Side-chain recognition between a minibinder and a Pseudoxanthomonas acetyltransferase

A proline in a surface loop presents its rigid, nonpolar ring at one site on the target, a putative acetyltransferase from Pseudoxanthomonas. Around it lie further loops and strands bearing aromatic and acidic side chains. The binder is a 68-residue minibinder with three helices. All structures here are modeled, and every effect on binding is a prediction rather than a measurement.

Target sequence: MSTTTTAEFTLRPASFIADREALRAVRETVFVTEQHAPMDTEWDSMDPVAEHILAVNAHGAPIGTARLTPDGRFSRLAVLKPWRGKGVGQALLLAMIDKARSHGWSELILYAQVAAEGFYTRHGFVVEGEPFDDVGIQHQFMRLKLKG

Starting binder sequence: QPPLTEEEYRELLKIMRKAMEAVYRRRRNKKEEERKPQEFKVGSHTLKMSLIEAAELIARHSRARALQ

Modelled complex:
């Protein structure tokens, strides 16, 4: 038995209805509690029509999430603090890129905080346009072209 | 809604994506703008629907395609 522990997590599709509490737990902890975003921005009109994904630990507890909306946008990426730096965010992003390919989409887009640019550029996203302010934080539009 | 060809779904996606980008960049009245009825010209069709309704149409098509 190894004394070195590799953090284990798995990804699964999430239902906006059935997994509401799991999605809320991760989003609220990261966006509201940690980042001080307004509570009333946690859910929006795209949530019922989006595809959601959960990262869960070995006990099935939610540790991360992301969503892919029908307009080709990746958003709501959240990973609980103890699980950062362990590949959870990358796994979530790659899964949603694969999902976008399965839909036959030619691209994936996102609006990222400027501080997160490096994470997305490492996965082939390219910044487009001018940065913009959103709730006091600089954001930028990024695009990933997918092979057709 | 009339059945759309693959090409018409691609055109609807492009139009919807451009409209959603404009809504997000404006930052004001996002919920109202997403729910306003508008017209989408795709192929010979003129579809009267909101951005959210167009998003649902695209979502249903994309899920159906992914199951094949």
């Amino acid at each position: 038995m190894s004394t070195t522990t590799t953090a284990e997590f798995t990804l699964r599709p999430a239902s906006f209805i059935a997994d509401r509490e799991a999605l809320r737990a991760v989003r609220e902890t990261v966006f509201v509690t940690e980042q001080h975003a307004p509570m009333d921005t946690e859910w929006d009109s795209m949530d019922p029509v989006a595809e959601h994904i959960l990262a869960v630990n070995a006990h099935g507890a939610p540790i991360g999430t992301a969503r892919l909306t029908p307009d080709g946008r990746f958003s709501r990426l959240a990973v609980l603090k103890p699980w950062r730096g362990k590949g959870v965010g990358q796994a979530l992003l790659l899964a949603m890129i694969d999902k976008a390919r399965s839909h036959g989409w030619s691209e994936l887009i996102l609006y990222a905080q400027v501080a997160a640019e490096g994470f997305y550029t490492r996965h082939g996203f390219v910044v487009e346009g001018e940065p913009f302010d959103d709730v006091g934080i600089q954001h930028q539009f990024m695009r990933l072209k997918l092979k057709g | 809604q009339p059945p759309l060809t693959e090409e018409e779904y691609r055109e609807l996606l492009k139009i919807m994506r451009k409209a959603m980008e404009a809504v997000y960049r404006r930052r004001r009245n996002k919920k109202e703008e997403e729910r306003k009825p508008q017209e989408f010209k795709v192929g010979s069709h003129t579809l009267k629907m909101s951005l959210i309704e167009a998003a649902e149409l695209i979502a249903r098509h994309s899920r159906a395609r992914a199951l094949q």

At the outset, the binder's first helix runs from target D71 and W105 across the strands carrying E107, Y111 and F141. Its second helix reaches target S45, and its third passes over target M46, V49, the proline P70 and H103. Each variant is made from the working design, the best sequence so far, and compared with it.

Predicted affinity for the target after E56R is essentially unchanged. In the third helix, both glutamate and arginine rest against target V49. Valine has no charged group, so the contact probably uses the carbon stem that both side chains share. The working design keeps E56.

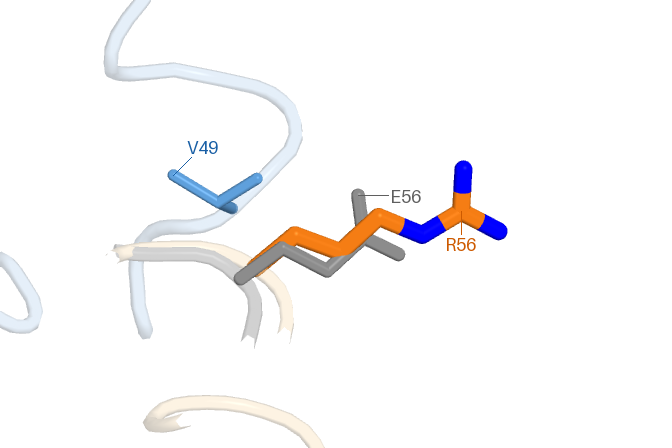
E56R beside target V49, with the old side chain in gray, the new one in orange and the target in blue. Dashes in these pictures mark polar contacts in a single prediction; the text counts only contacts that most of the models share.

The computed binding outcome for R17N/R63N is a large loss. Binder R17, in the first helix, forms a salt bridge with target E107, lies against I109 and hydrogen bonds to the backbone of D71, whereas binder R63 only grazes target H103. The variant cannot be placed reliably on the target. Asparagine lacks both the reach and the charge of arginine, which makes the loss of R17 the likelier cause, although it is not tested alone.

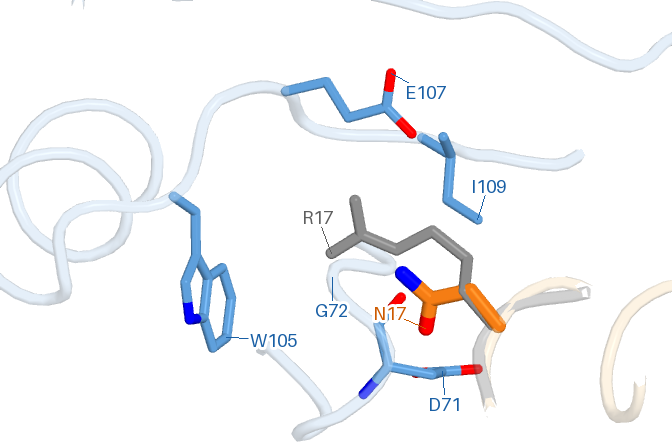
R17N, laid onto the working design's pose, with target D71, E107 and I109.

The binder bearing R25W/I52N is predicted to fall far short of the working design. Before the change, binder R25 skims target E130, F132 and F141, and binder I52 sits against target S45. Afterward, no dependable bound arrangement emerges. A bulky indole may fit poorly on the first helix, or a polar amide may weaken the packing of the third.

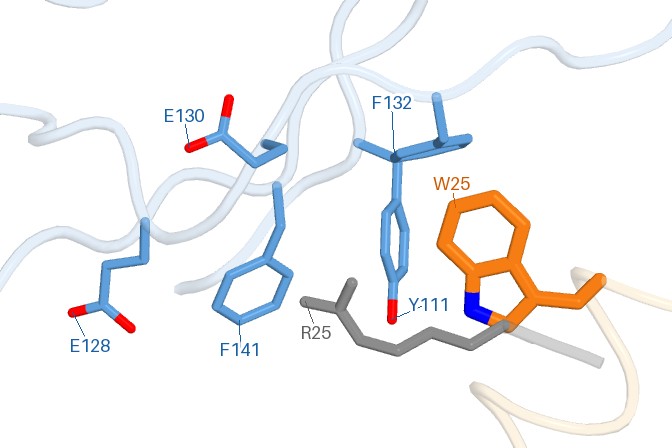
R25W near target E130, F132 and F141.

Modeled affinity after S62I is improved. The serine, late in the third helix, touches target H103 and makes a backbone hydrogen bond to it. Isoleucine gives up that bond but lies against both H103 and W105 of the target. A branched hydrocarbon plausibly covers these aromatic rings better than a small hydroxyl-bearing side chain can. S62I enters the working design.

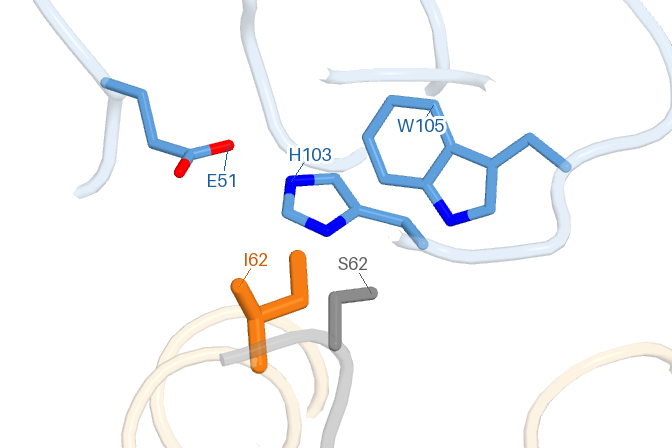
S62I with target E51, H103 and W105.

For E34D/A55G, the predicted result is a large loss. Binder E34 hydrogen bonds to target S45, and binder A55 nestles against target M46 and P70, but the variant has no trustworthy pose. Aspartate shortens the reach of the carboxylate, while glycine removes a packing methyl group and tends to loosen a helix. Either could contribute.

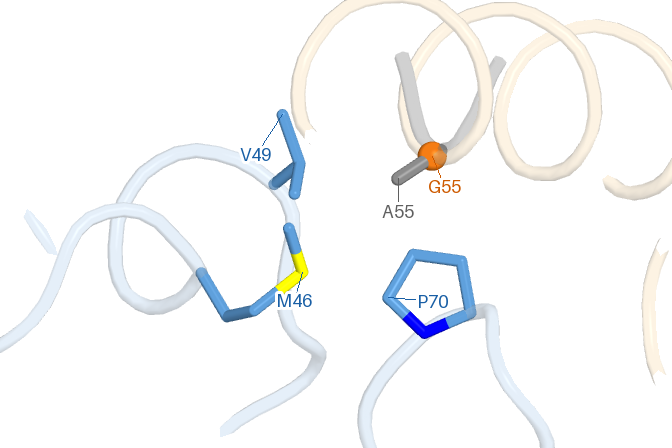
A55G with target M46, V49 and P70.

The binder bearing K30H/I58A underperforms the working design in the prediction. Binder K30 forms a salt bridge with target D44, whereas histidine finds no lasting partner. At position 58, alanine scarcely reaches the target P70 ring that isoleucine covers. Binder I62 also loses its contact with target W105, suggesting that a change can disturb packing beyond its own position.

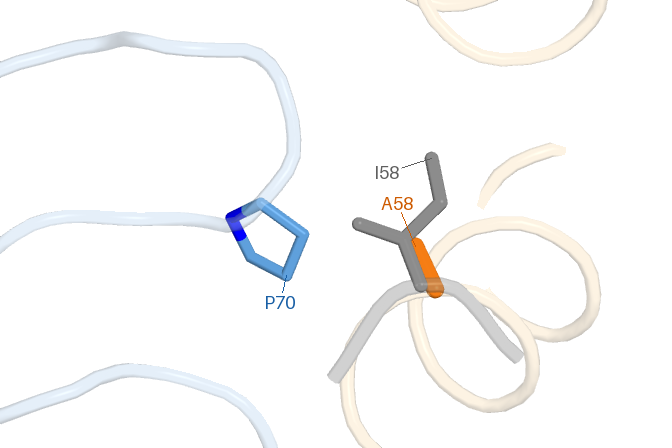
I58A beside target P70.

Expected affinity after L13I/M16L is improved. In the first helix, I13 keeps the leucine's contacts with target D71 and W105, while L16 retains target D71 and gives up the methionine's contact with P70. Farther along, binder Y24 leaves target R73 to lie against F132 and hydrogen bond to D134. The altered shapes may seat the helix a little differently, but neither substitution can be credited alone. Both are carried forward.

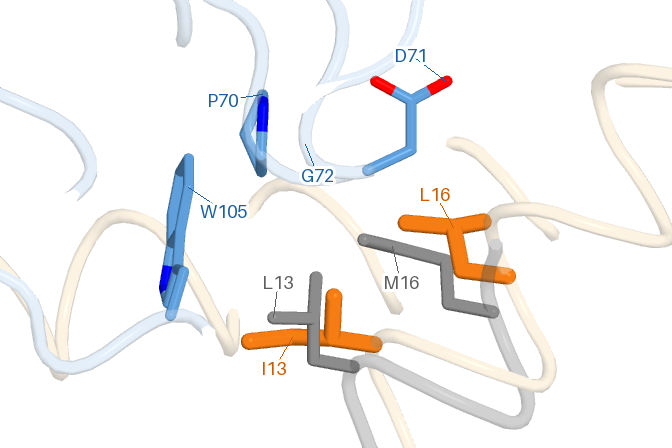
L13I/M16L with target P70, D71 and W105.

The modeled outcome for A55W/R65V is a large loss of binding. The working design has the methyl of A55 against target M46 and P70, and R65 hydrogen bonded to the backbone of target H103. The variant yields no convincing complex. Tryptophan is probably too large for the alanine's space, and the valine side chain cannot donate a hydrogen bond.

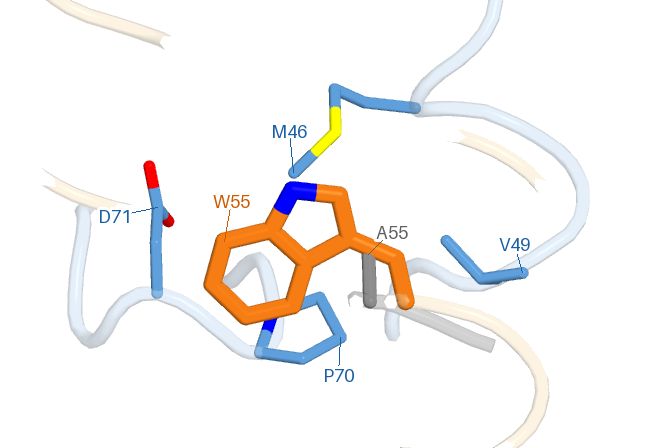
A55W among target M46, V49, P70 and D71.

The binder carrying R27E/E56Q is predicted to bind less well than the working design. Binder R27, in the loop after the first helix, pairs with target D134; glutamate loses this salt bridge and makes no persistent contact. Binder Q56 still rests on target V49. Since position 56 also accepts arginine, the charge reversal facing an aspartate is the more plausible cause.

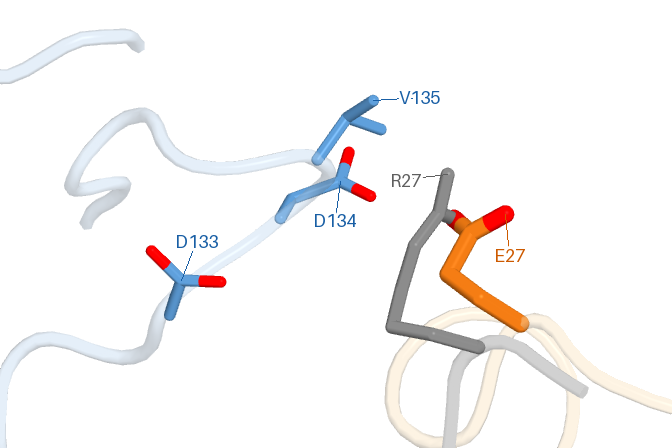
R27E near target D133, D134 and V135.

Computed affinity after R25V/E34Q is reduced. Valine keeps the contact that binder R25 now makes with target F132, but Q34 loses the hydrogen bond to target S45. Binder Y24 and R27 also lose their polar links to target D134, while binder K30 takes up D134 and binder R35 takes up S45. These replacements apparently do not make up the difference.

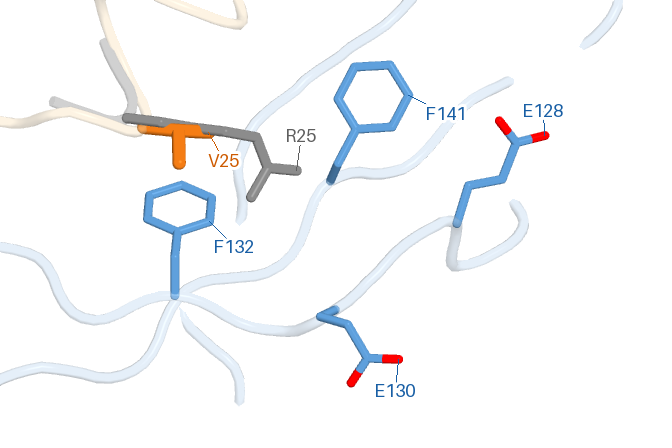
R25V with target E130, F132 and F141.

The predicted outcome for L16G/I62L is a heavy loss. Binder L16 lies against target D71, and binder I62 against target H103 and W105; the variant's placement is too uncertain to show new contacts. Glycine strips away a packing side chain and may destabilize the first helix. Leucine remains nonpolar but branches differently, and its share in the result is unknown.

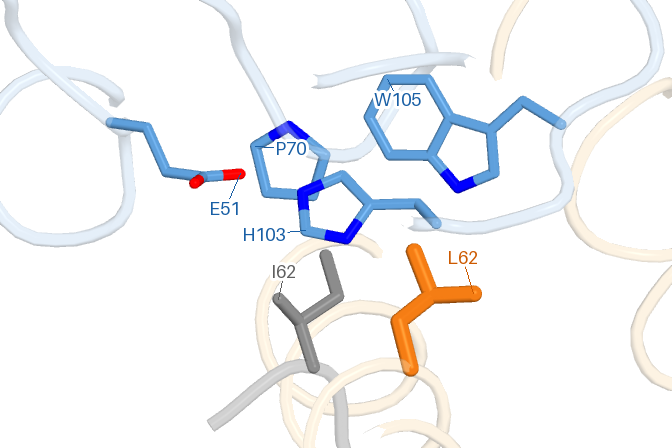
I62L with target P70, H103 and W105.

The binder bearing R17H/R25W trails the working design by a wide margin in predicted binding. It gives no reliable pose in which to trace the former contacts of R17 with target D71, E107 and I109, or of R25 with target F132. Histidine is short and mostly neutral, so it is unlikely to sustain the salt bridge to E107. R25W also appears in an earlier large loss, however, so both substitutions remain suspect.

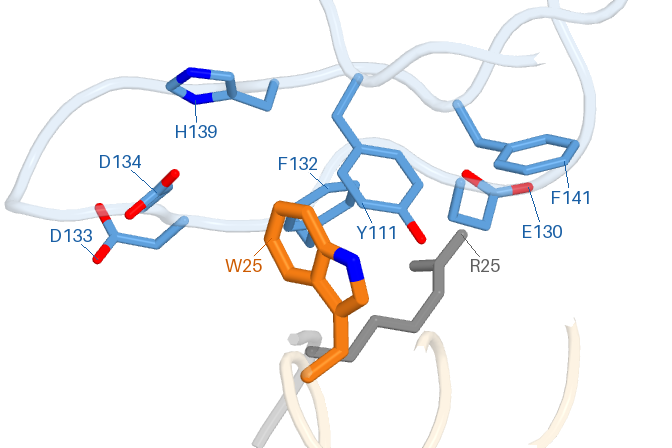
R25W, laid onto the working design's pose, with target Y111, F132 and F141.

Predicted affinity after I13L/A55Q is sharply reduced. Leucine, the starting residue at 13, keeps the contacts with target D71 and W105. Glutamine still meets target M46 and P70 and adds a hydrogen bond to the D71 backbone, yet binder M20 loses target M46 and binder Y24 loses its bond to target D134. The longer side chain may wedge the surfaces apart, though reverting position 13 could also contribute. An added hydrogen bond does not guarantee a better interface.

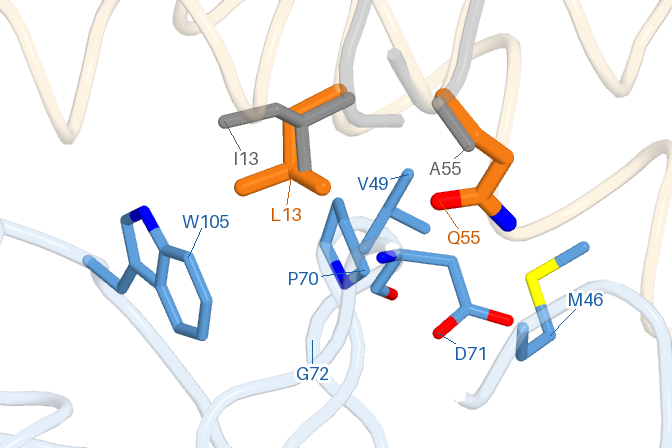
I13L/A55Q with target M46, P70, D71 and W105.

For I58Y/I62A, the computed outcome is a large loss. The binder's isoleucines cover target P70 and the H103 and W105 rings, respectively, and the variant finds no well-defined position. Tyrosine may crowd the proline, while alanine is probably too short to span the aromatic pair.

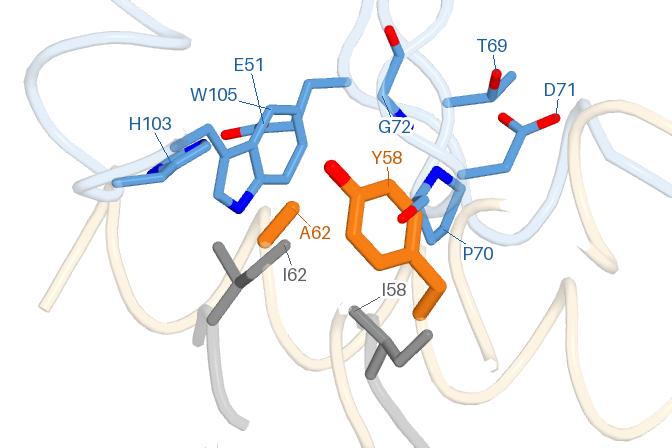
I58Y/I62A, laid onto the working design's pose, with target P70, H103 and W105.

The binder bearing L16Q/E21R is expected to perform far worse than the working design. Glutamine only brushes target D71, where leucine packs. Arginine keeps the glutamate's contact with target F141 and adds Y111, but brings a positive charge close to target R143. Binder I13 also loses target W105, and binder Y24 its hydrogen bond to target D134. Repulsion and looser packing may act together.

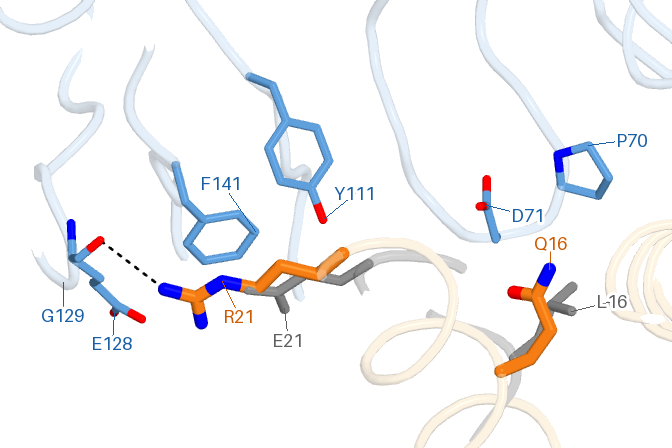
L16Q/E21R with target D71, Y111 and F141.

Modeled affinity after M20K/A59K is greatly reduced. In the working design, M20 lies against target M46 and D71, and A59 against target V49. No credible complex is obtained with the lysines. Enclosing a charged amine beside nonpolar groups costs it its surrounding water, a penalty that could apply at either position.

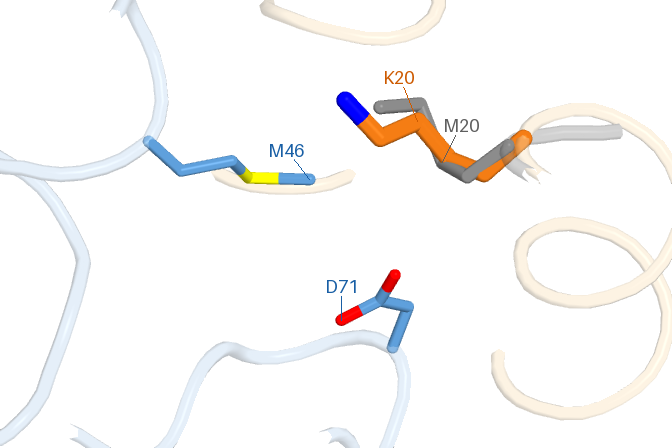
M20K, laid onto the working design's pose, with target M46 and D71.

The predicted binding outcome for R25Y/A55G is a large loss. Tyrosine meets target F132 as arginine does, but glycine loses target M46 and only skims V49 and P70. Binder E21 also parts from target F141. A55G has now fared badly with different companions, which points toward a role for the alanine without clearing the tyrosine.

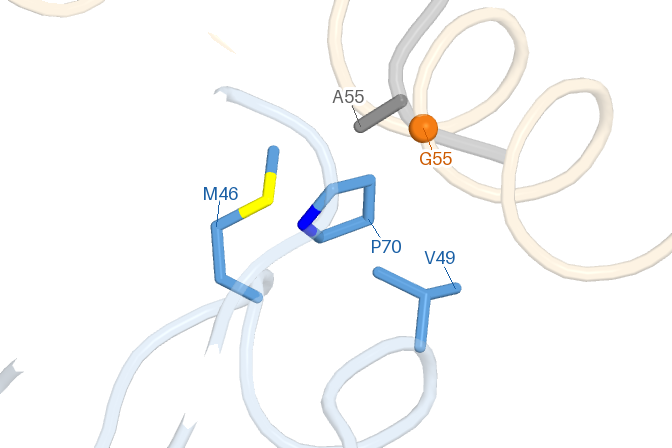
A55G beside target M46, V49 and P70.

The binder bearing E56A is predicted to perform much like the working design. Alanine hardly reaches target V49, against which glutamate rests. Together with E56R, this suggests that neither the charge nor the packing at position 56 contributes much. E56 is retained.

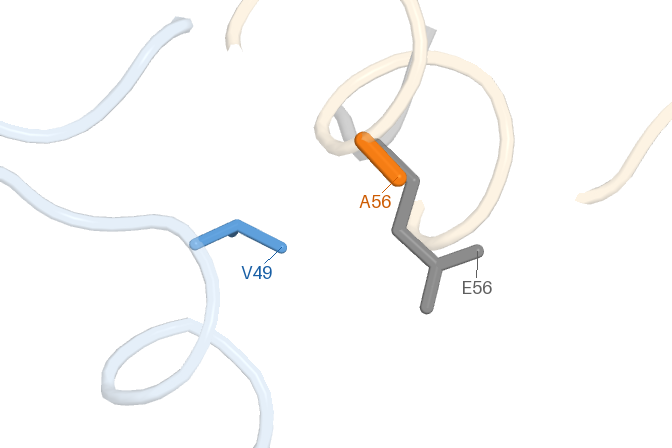
E56A beside target V49.

Predicted affinity after I13K/K14E is improved. Lysine at 13 preserves the contacts with target D71 and W105, and its hydrocarbon stem and positive tip may suit a spot that is both aromatic and acidic. Binder K14 has no regular partner, whereas E14 sits near the like charge of target E107, a contact that does not explain a gain. Elsewhere, binder R27 adds a salt bridge to target D133 and a hydrogen bond to its backbone. The contributions cannot be separated, and both substitutions are kept.

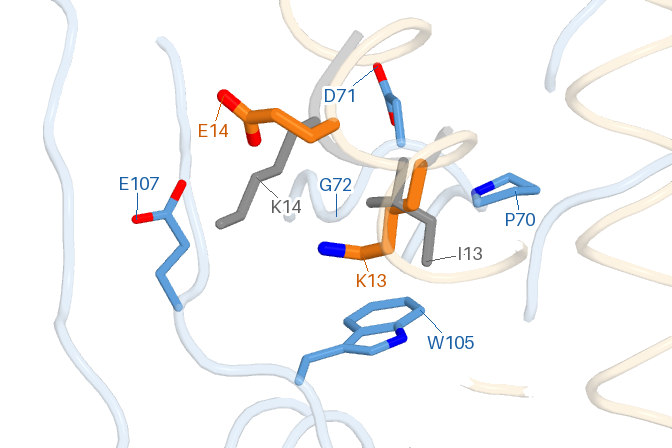
I13K/K14E with target D71, W105 and E107.

The best design overall differs from the start by L13K/K14E/M16L/S62I. It is predicted to bind far better than the starting binder, and its interface is modeled with confidence.

Final binder sequence: QPPLTEEEYRELKEILRKAMEAVYRRRRNKKEEERKPQEFKVGSHTLKMSLIEAAELIARHIRARALQ

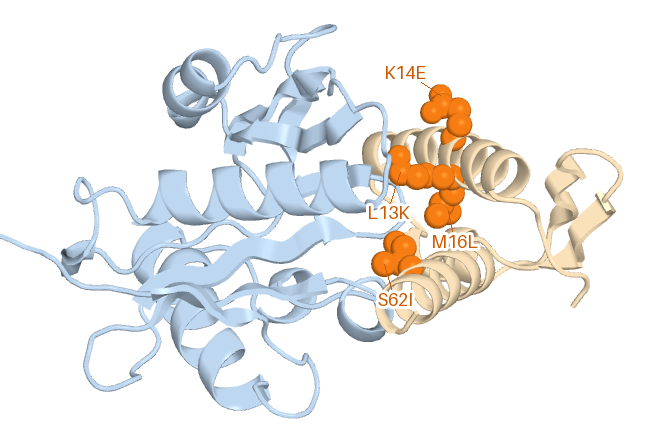
The whole final complex, with the target in pale blue, the binder in pale orange and the side chains that differ from the start as orange spheres.

For this target, the predictions favor closely fitted nonpolar side chains on the binder's third helix. The clearest case is isoleucine at 62 against target H103 and W105, the only gain traced to a single substitution. Paired substitutions suggest keeping alanine at 55 against target M46 and P70, isoleucine at 58 over P70, and alanine at 59 beside V49. Position 56 tolerates changes in both size and charge.

On the first helix and just beyond, they favor leucine at 16 and methionine at 20 for packing, and a side chain at 13 that reaches target D71 and W105, with lysine doing best in the company of E14. The favored polar contacts join binder R17 to target E107, Y24 to target D134, R27 to target D133 and D134, and E34 to target S45. With the caution that these changes come in pairs, the things to avoid are glycine or larger residues in place of A55, shorter residues at 17, glycine or glutamine at 16, aromatic bulk at 25, lysine at 20 or 59, a positive charge at 21 near target R143, and a negative charge at 27 facing the target's aspartates.